Biochemist: This site on rubrerythrin, from the PVC group, is a helical surface where leucines and isoleucines lie among acidic and basic residues. How does a binder cover the greasy parts while accommodating the charges?

The target sequence is: MATNHDMINELRKSYAMELETVENYLANSIDLDGVRAEEIKKALLRDIEEELGHARKLGNLIKVLEGRVPGSLDLARGQRYLQPPDDSTDLIAVIRGVIRAEEEAIDQYKKLIKMRDPVDLVTQDLILEITGEEQAHRRQFIGFLYEYERGEAKRLTAAAA

The starting 63-residue minibinder is: MTLAERIERALARLGGRDPAERAAQRAFLRDFFRDIELEILREDGLSPDDPEDIAWVRRLAGR

Here is the predicted structure of the unmutated complex.
């Protein structure tokens, strides 16, 4: 039925999402301040390279399906949670924003896999690879969150005693 | 091709990762597909306890 068009539309959304993630990771990697920011900034910069790779693979797939790759004016925006926080030292807000972005990416890739017709095995294998990388990024930032929240909790408990 | 074979193919393309990271990715991808199967079953009014319904969903996944 209208299967390549539906797939192209979802791939365009995924493409836009990956590029918006690149923009926001870059912004946060520059805007964060503080002694503990260096590890977060390094992780963001490393992840930018992978997210750009995802965008390229998704764009190439759009072209294989004879769709049109969107230019910047056609890229959907929605990552309010990943904007640099007003307090440039708020590492936890950035970490939580990244985790949410990774979860939304995984959800979008689940949607792509659920599009049974006309998705071929080559397309599914590519989406699985990308999804695995998104989970690796998510797991890394969950580890950061755990460490920073434990440190914050210990600081607050010590102050209360 | 089975789901397990597809997961291993995807992991092989990631290359260079240590065994613990690869095991975590494998576990995640299994759960990821299980969630998709359950959503399709629910959306189609089928039962995860019915072997015929499970087989039907997995045939779709293989295509």
């Amino acid at each position: 039925m209208a299967t390549n068009h539906d797939m192209i539309n979802e791939l365009r959304k995924s493409y836009a999402m990956e590029l918006e993630t690149v923009e926001n990771y870059l912004a946060n990697s520059i805007d964060l301040d503080g002694v503990r920011a260096e590890e977060i900034k390094k992780a963001l910069l490393r992840d930018i390279e992978e997210e750009l790779g995802h965008a390229r693979k998704l764009g190439n797939l759009i072209k294989v399906l004879e769709g049109r790759v969107p230019g910047s004016l056609d890229l959907a925006r929605g990552q309010r949670y990943l904007q640099p926080p007003d307090d440039s030292t708020d590492l936890i807000a950035v970490i939580r924003g990244v985790i949410r972005a990774e979860e939304e990416a995984i959800d979008q890739y689940k949607k792509l896999i659920k599009m049974r017709d006309p998705v071929d095995l080559v397309t599914q294998d590519l989406i699985l690879e990308i999804t695995g990388e998104e989970q690796a990024h998510r797991r890394q930032f969950i580890g950061f969150l755990y460490e920073y929240e434990r440190g914050e909790a210990k600081r607050l408990t010590a102050a209360a005693a | 091709m089975t789901l397990a074979e597809r997961i291993e193919r995807a992991l092989a393309r990631l290359g260079g990762r240590d065994p613990a990271e690869r095991a975590a990715q494998r576990a995640f991808l299994r759960d990821f597909f299980r969630d998709i199967e359950l959503e399709i079953l629910r959306e189609d009014g089928l039962s995860p306890d019915d072997p015929e319904d499970i087989a039907w969903v997995r045939r779709l996944a293989g295509r």

Structural biologist: We can compare each variant with the incumbent, the best design so far. All structures and outcomes here are computed, not measured.

Biochemist: Would A to I at binder position 10 be a gain or a loss?

Structural biologist: A predicted gain, making this the incumbent. In helix 1, alanine touches only target L128, whereas isoleucine also reaches D125 and E129, probably filling the space better. Elsewhere, binder D44 gains a salt bridge to target R116, while binder I36 leaves target K114.

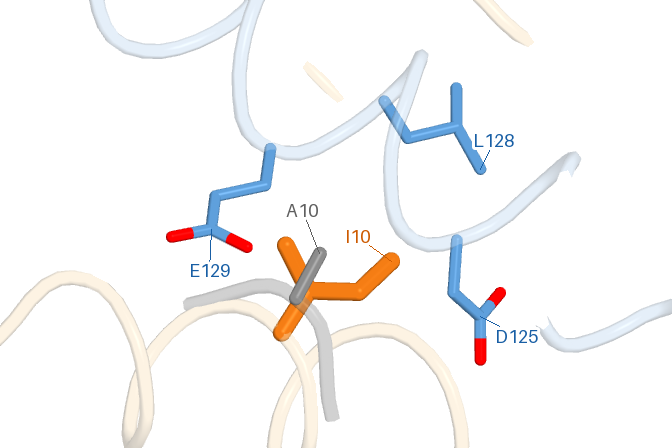
A to I at position 10, with the old side chain gray, the new one orange, and target D125, L128 and E129 blue. In every panel, a dashed line is a polar contact in that particular model; only those that persist from model to model count as bonds in the text.

Biochemist: Does D to Y at position 44 make a stronger binder or a weaker one?

Structural biologist: A weaker one, as modelled. Tyrosine cannot replace this helix 2 aspartate's salt bridge to target R116. That may be the cost, though the variant has no reliable placement.

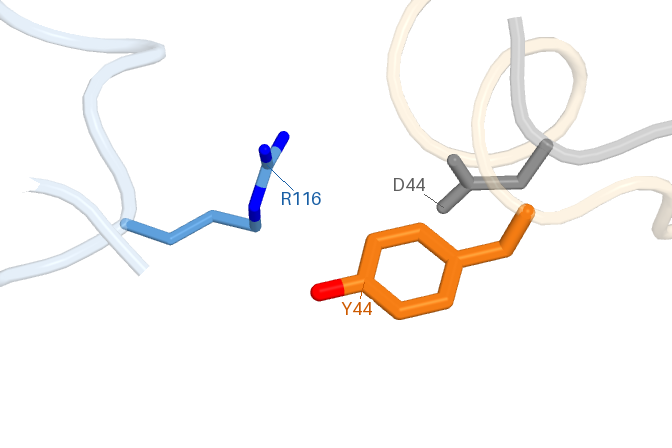
D to Y at position 44, with target R116.

Biochemist: Does D to W at position 35 improve or worsen binding?

Structural biologist: It greatly worsens predicted binding. The helix 2 aspartate only grazes target K110, and the new complex is uncertain, so contacts don't explain the drop.

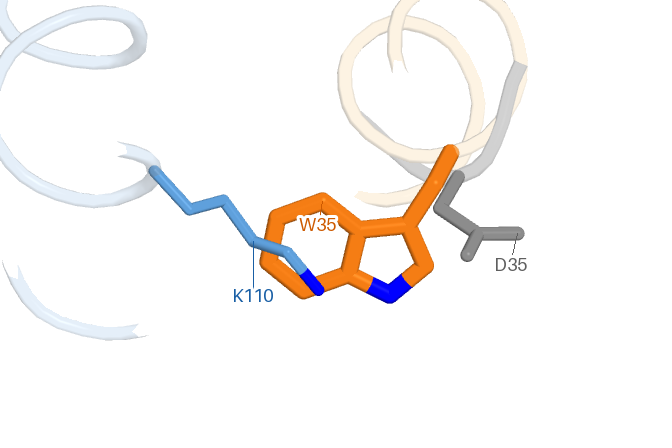
D to W at position 35, overlaid on the earlier design's pose, with target K110.

Biochemist: Does F to T at position 32 leave binding intact?

Structural biologist: No, it is predicted to impair it. From helix 2, phenylalanine lies against target I106, K110, L128 and T131. No dependable pose emerges with threonine, which is probably too small and polar for that patch.

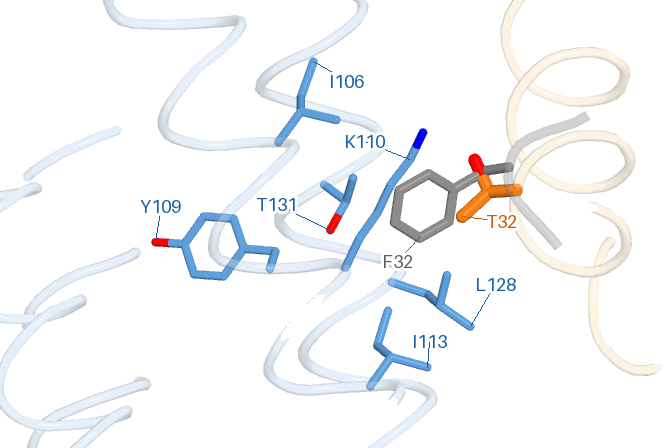
F to T at position 32, with target I106, K110, L128 and T131.

Biochemist: With E to D at position 39, does the binder become less sticky?

Structural biologist: No, it is modelled as about equally sticky, so the incumbent stays. Both acids bridge from helix 2 to target K110 and K114, whose flexible side chains presumably accommodate the shorter reach.

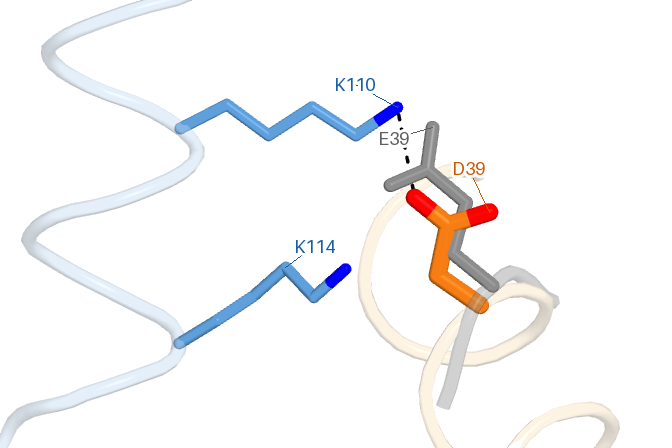
E to D at position 39, with target K110 and K114.

Biochemist: Does F to Y at position 32 tighten or loosen the modelled complex?

Structural biologist: Neither appreciably, and phenylalanine stays. Tyrosine keeps the aromatic packing, touches target I113 and hydrogen-bonds to the backbone of I106 and K110, while binder D44 loses its salt bridge. The hydroxyl seems tolerated without net benefit.

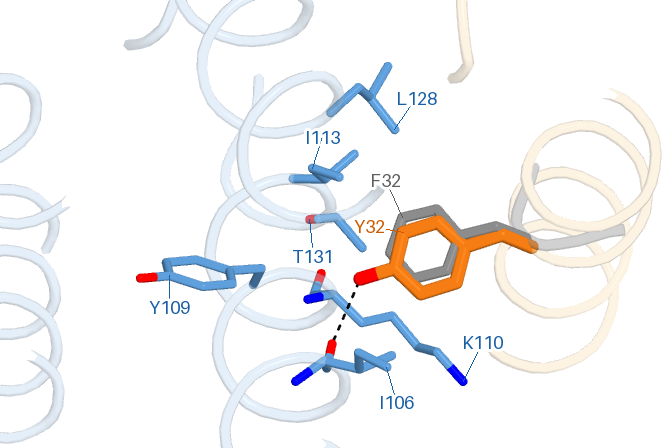
F to Y at position 32, with target I106, K110, I113 and L128.

Biochemist: Is E to Q at position 39 a gain or a loss?

Structural biologist: A computed loss. Glutamine has glutamate's length but cannot form salt bridges with target K110 and K114. Its placement is uncertain, but since aspartate is tolerated, charge appears to matter more than length.

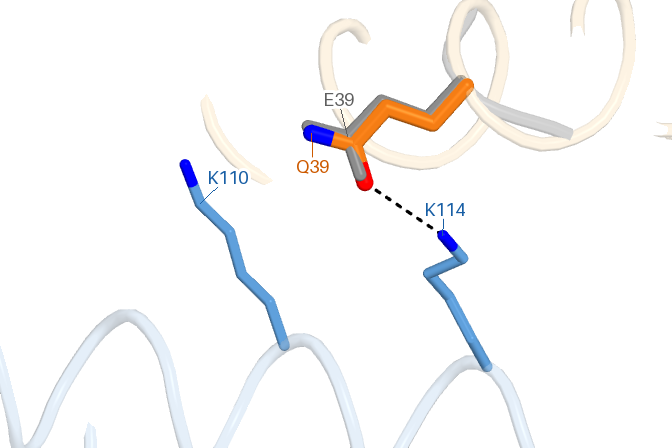
E to Q at position 39, with target K110 and K114.

Biochemist: Which describes I to F at position 40, stronger or weaker?

Structural biologist: Weaker, by prediction. Isoleucine in helix 2 just brushes target K114 and R116. A rigid ring may fit this charged edge poorly, but there is no trustworthy structure to confirm it.

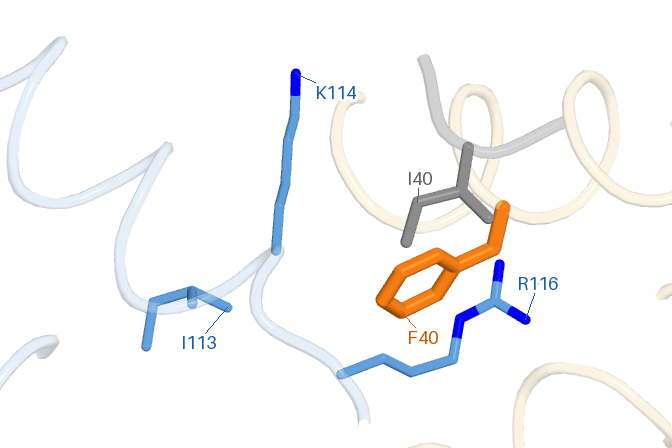
I to F at position 40, with target I113, K114 and R116.

Biochemist: Can you tell me whether I to Y at position 40 improves or worsens binding?

Structural biologist: It worsens it in the model. Tyrosine rests against target K114 and R116 and hydrogen-bonds to the K114 backbone, and binder D35 and I36 gain contacts. However, binder E39 and E43 lose their bridges to target K110 and K114, respectively, which may outweigh the additions.

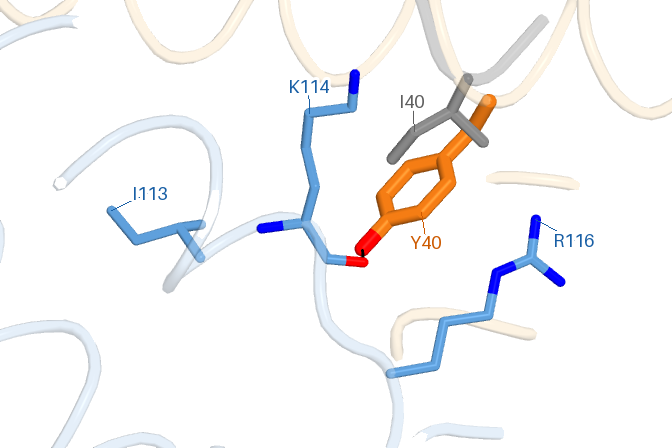
I to Y at position 40, with target I113, K114 and R116.

Biochemist: Is binding intact after R to P at position 6?

Structural biologist: No, expected binding falls. This helix 1 arginine touches target L121, hydrogen-bonds to Q124 and pairs with D125. Proline lacks that polar chemistry and may distort the helix, though the variant cannot be placed reliably.

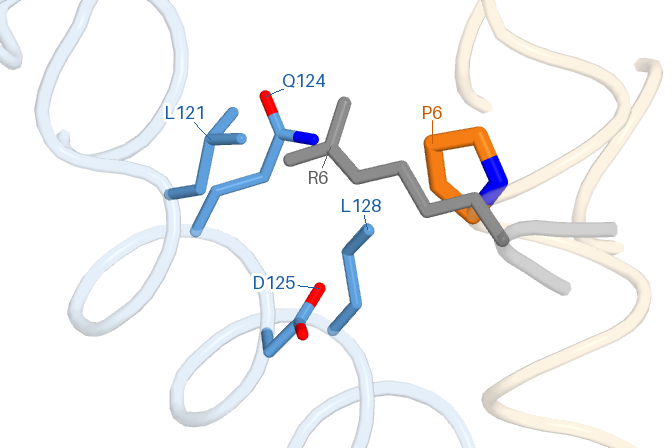
R to P at position 6, with target L121, Q124 and D125.

Biochemist: Does G to R at position 62 make the binder less sticky?

Structural biologist: No, predicted stickiness is about equal, and the incumbent stays. The loop glycine hardly reaches target L121, and arginine finds no lasting partner.

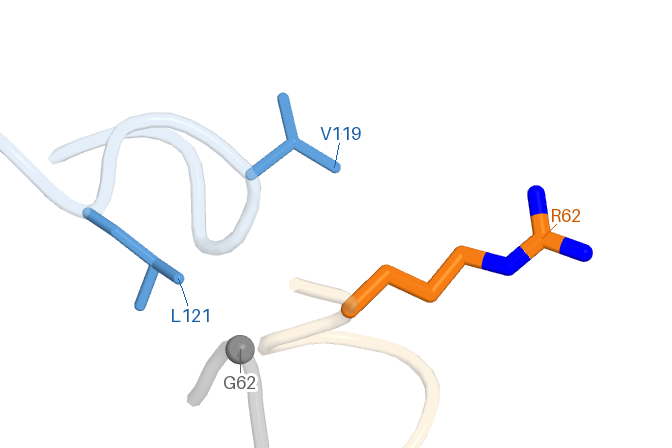
G to R at position 62, with target V119 and L121.

Biochemist: Does A to L at position 61 tighten or loosen the complex?

Structural biologist: It tightens the modelled complex greatly, and this variant becomes the incumbent. Alanine in helix 3 skims target L121 and Q124. Leucine hydrogen-bonds to Q124 through its own backbone, and binder Q25 gains a hydrogen bond to the backbone of target G132. Neither bond uses the leucine side chain, so it may act by settling the binder's fold or orientation.

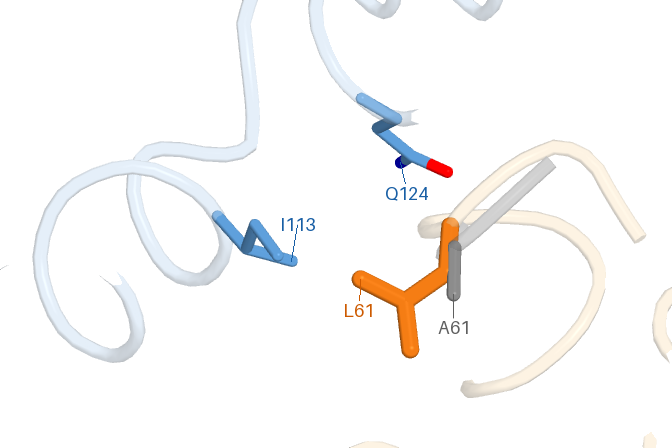
A to L at position 61, with target I113 and Q124.

Biochemist: Would F to E at position 32 be a gain or a loss?

Structural biologist: A large predicted loss. The incumbent's ring covers target I106, K110, I113, L128 and T131. Glutamate yields no convincing pose, plausibly because burying a charge on this mostly nonpolar patch is costly.

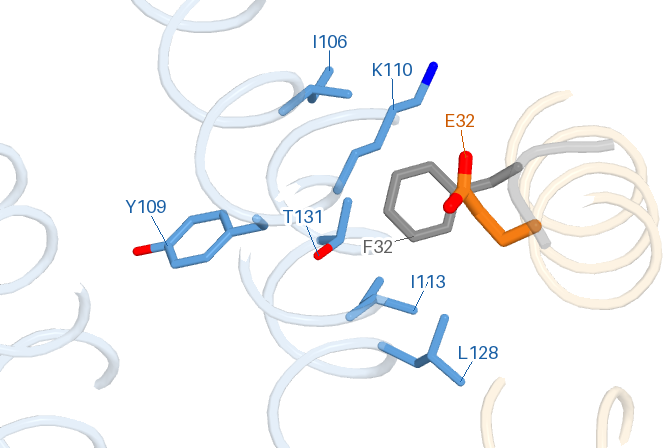
F to E at position 32, with target I106, K110, I113 and L128.

Biochemist: Is the binder stronger or weaker with D to M at position 44?

Structural biologist: Far weaker, the prediction says. Like tyrosine, methionine removes the charge that pairs with target R116 and leaves the complex uncertain. Yet the Y32 variant loses that bridge without a net penalty, so aspartate may have another role too.

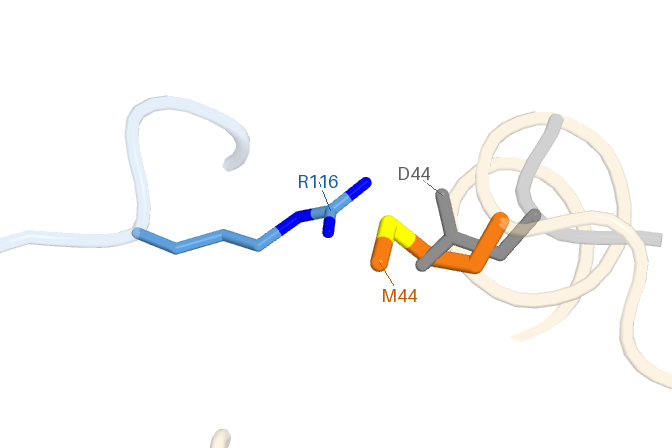
D to M at position 44, overlaid on the earlier design's pose, with target R116.

Biochemist: Does I to V at position 10 improve or worsen binding?

Structural biologist: It worsens computed binding. One carbon smaller, valine keeps target L128 but loses D125 and E129, suggesting insufficient reach. The hydrogen bonds from binder Q25 and L61 also disappear.

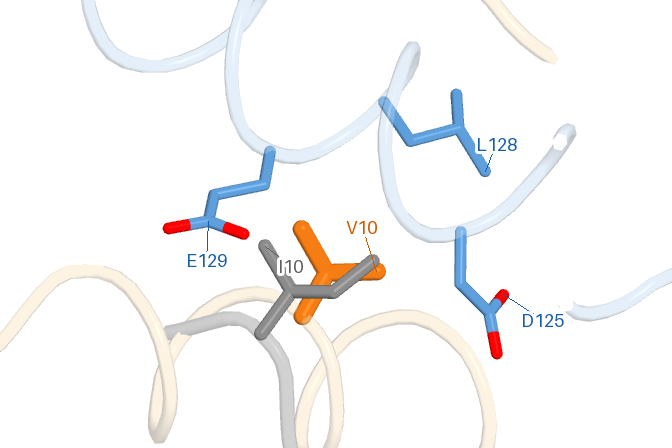
I to V at position 10, with target D125, L128 and E129.

Biochemist: Does F to V at position 32 leave binding intact?

Structural biologist: No, predicted binding is severely impaired. Of the ring's target partners, valine retains only K110. Binder Q25 and L61 lose their hydrogen bonds, and binder D35 replaces E39 in bridging to that lysine. Hydrophobicity without size apparently falls short.

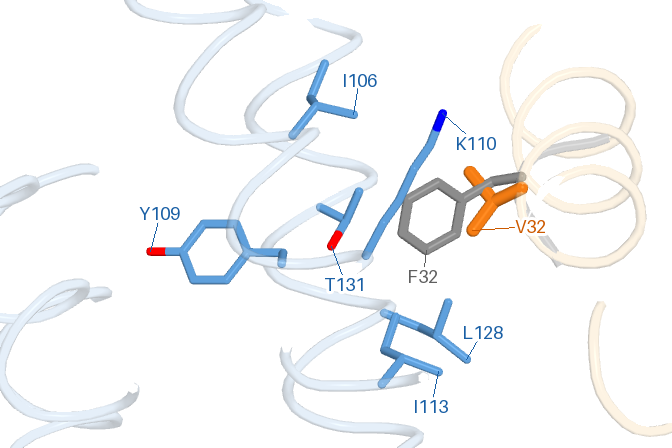
F to V at position 32, with target I106, K110, I113 and L128.

Biochemist: With L to A at position 11, does the binder become less sticky?

Structural biologist: No, it is predicted to be stickier, and becomes the incumbent. Neither residue at this helix 1 position contacts the target consistently. However, binder E21 gains a salt bridge to target R139, and binder F28 meets target G132. A smaller side chain may let the helices sit differently.

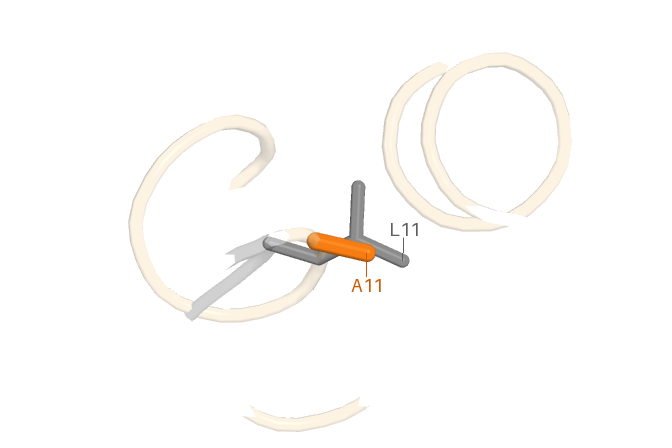
L to A at position 11, with no target residue near enough to draw.

Biochemist: In the model, does I to L at position 10 tighten or loosen the complex?

Structural biologist: It loosens the modelled complex. Leucine keeps target D125 and L128 but misses E129. Binder L14, F28 and L29 also lose some packing, although D35 and E39 gain contacts. Since these side chains are isomers, shape probably makes the difference.

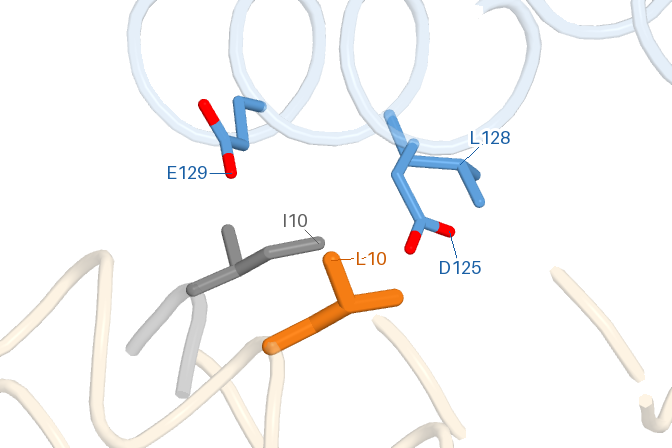
I to L at position 10, with target D125, L128 and E129.

Biochemist: Which design is best overall?

Structural biologist: The one carrying I10, A11 and L61, predicted to bind far better than the start, with a confidently modelled interface.

Its sequence is: MTLAERIERIAARLGGRDPAERAAQRAFLRDFFRDIELEILREDGLSPDDPEDIAWVRRLLGR

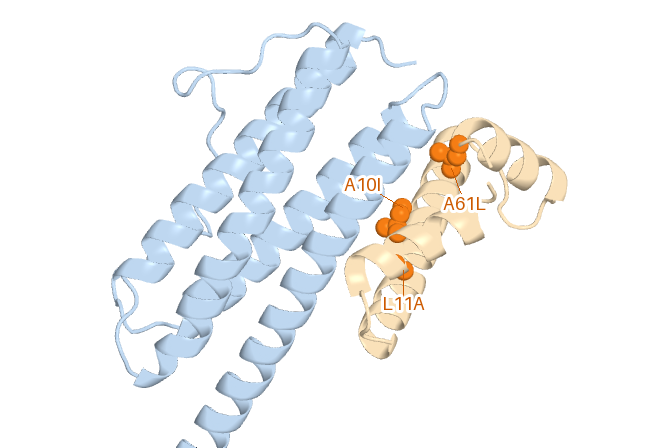
The final complex, with the target pale blue, the binder pale orange, and side chains that differ from the start as orange spheres.

Biochemist: So what does this target want from a binder?

Structural biologist: The predictions favor a nonpolar centre bordered by matching charges. Binder position 32 suits an aromatic ring, F or Y, over target I106, I113 and L128, with binder F28, L29, F33 and I36 packing alongside. At position 10, isoleucine fares better than alanine, valine or leucine.

Around that centre, binder R6, R9 and R13 meet target D125 and E129, while binder E21, E39 and E43 meet target R139, K110 and K114. Either acid serves at 39, and aspartate is favored at 44, although its bridge is not among the final contacts. Leucine at 61 and alanine at 11 seem to help indirectly.

The predictions argue against small or acidic residues at 32, neutral replacements at 39 or 44, proline at 6, tryptophan at 35 and aromatic rings at 40.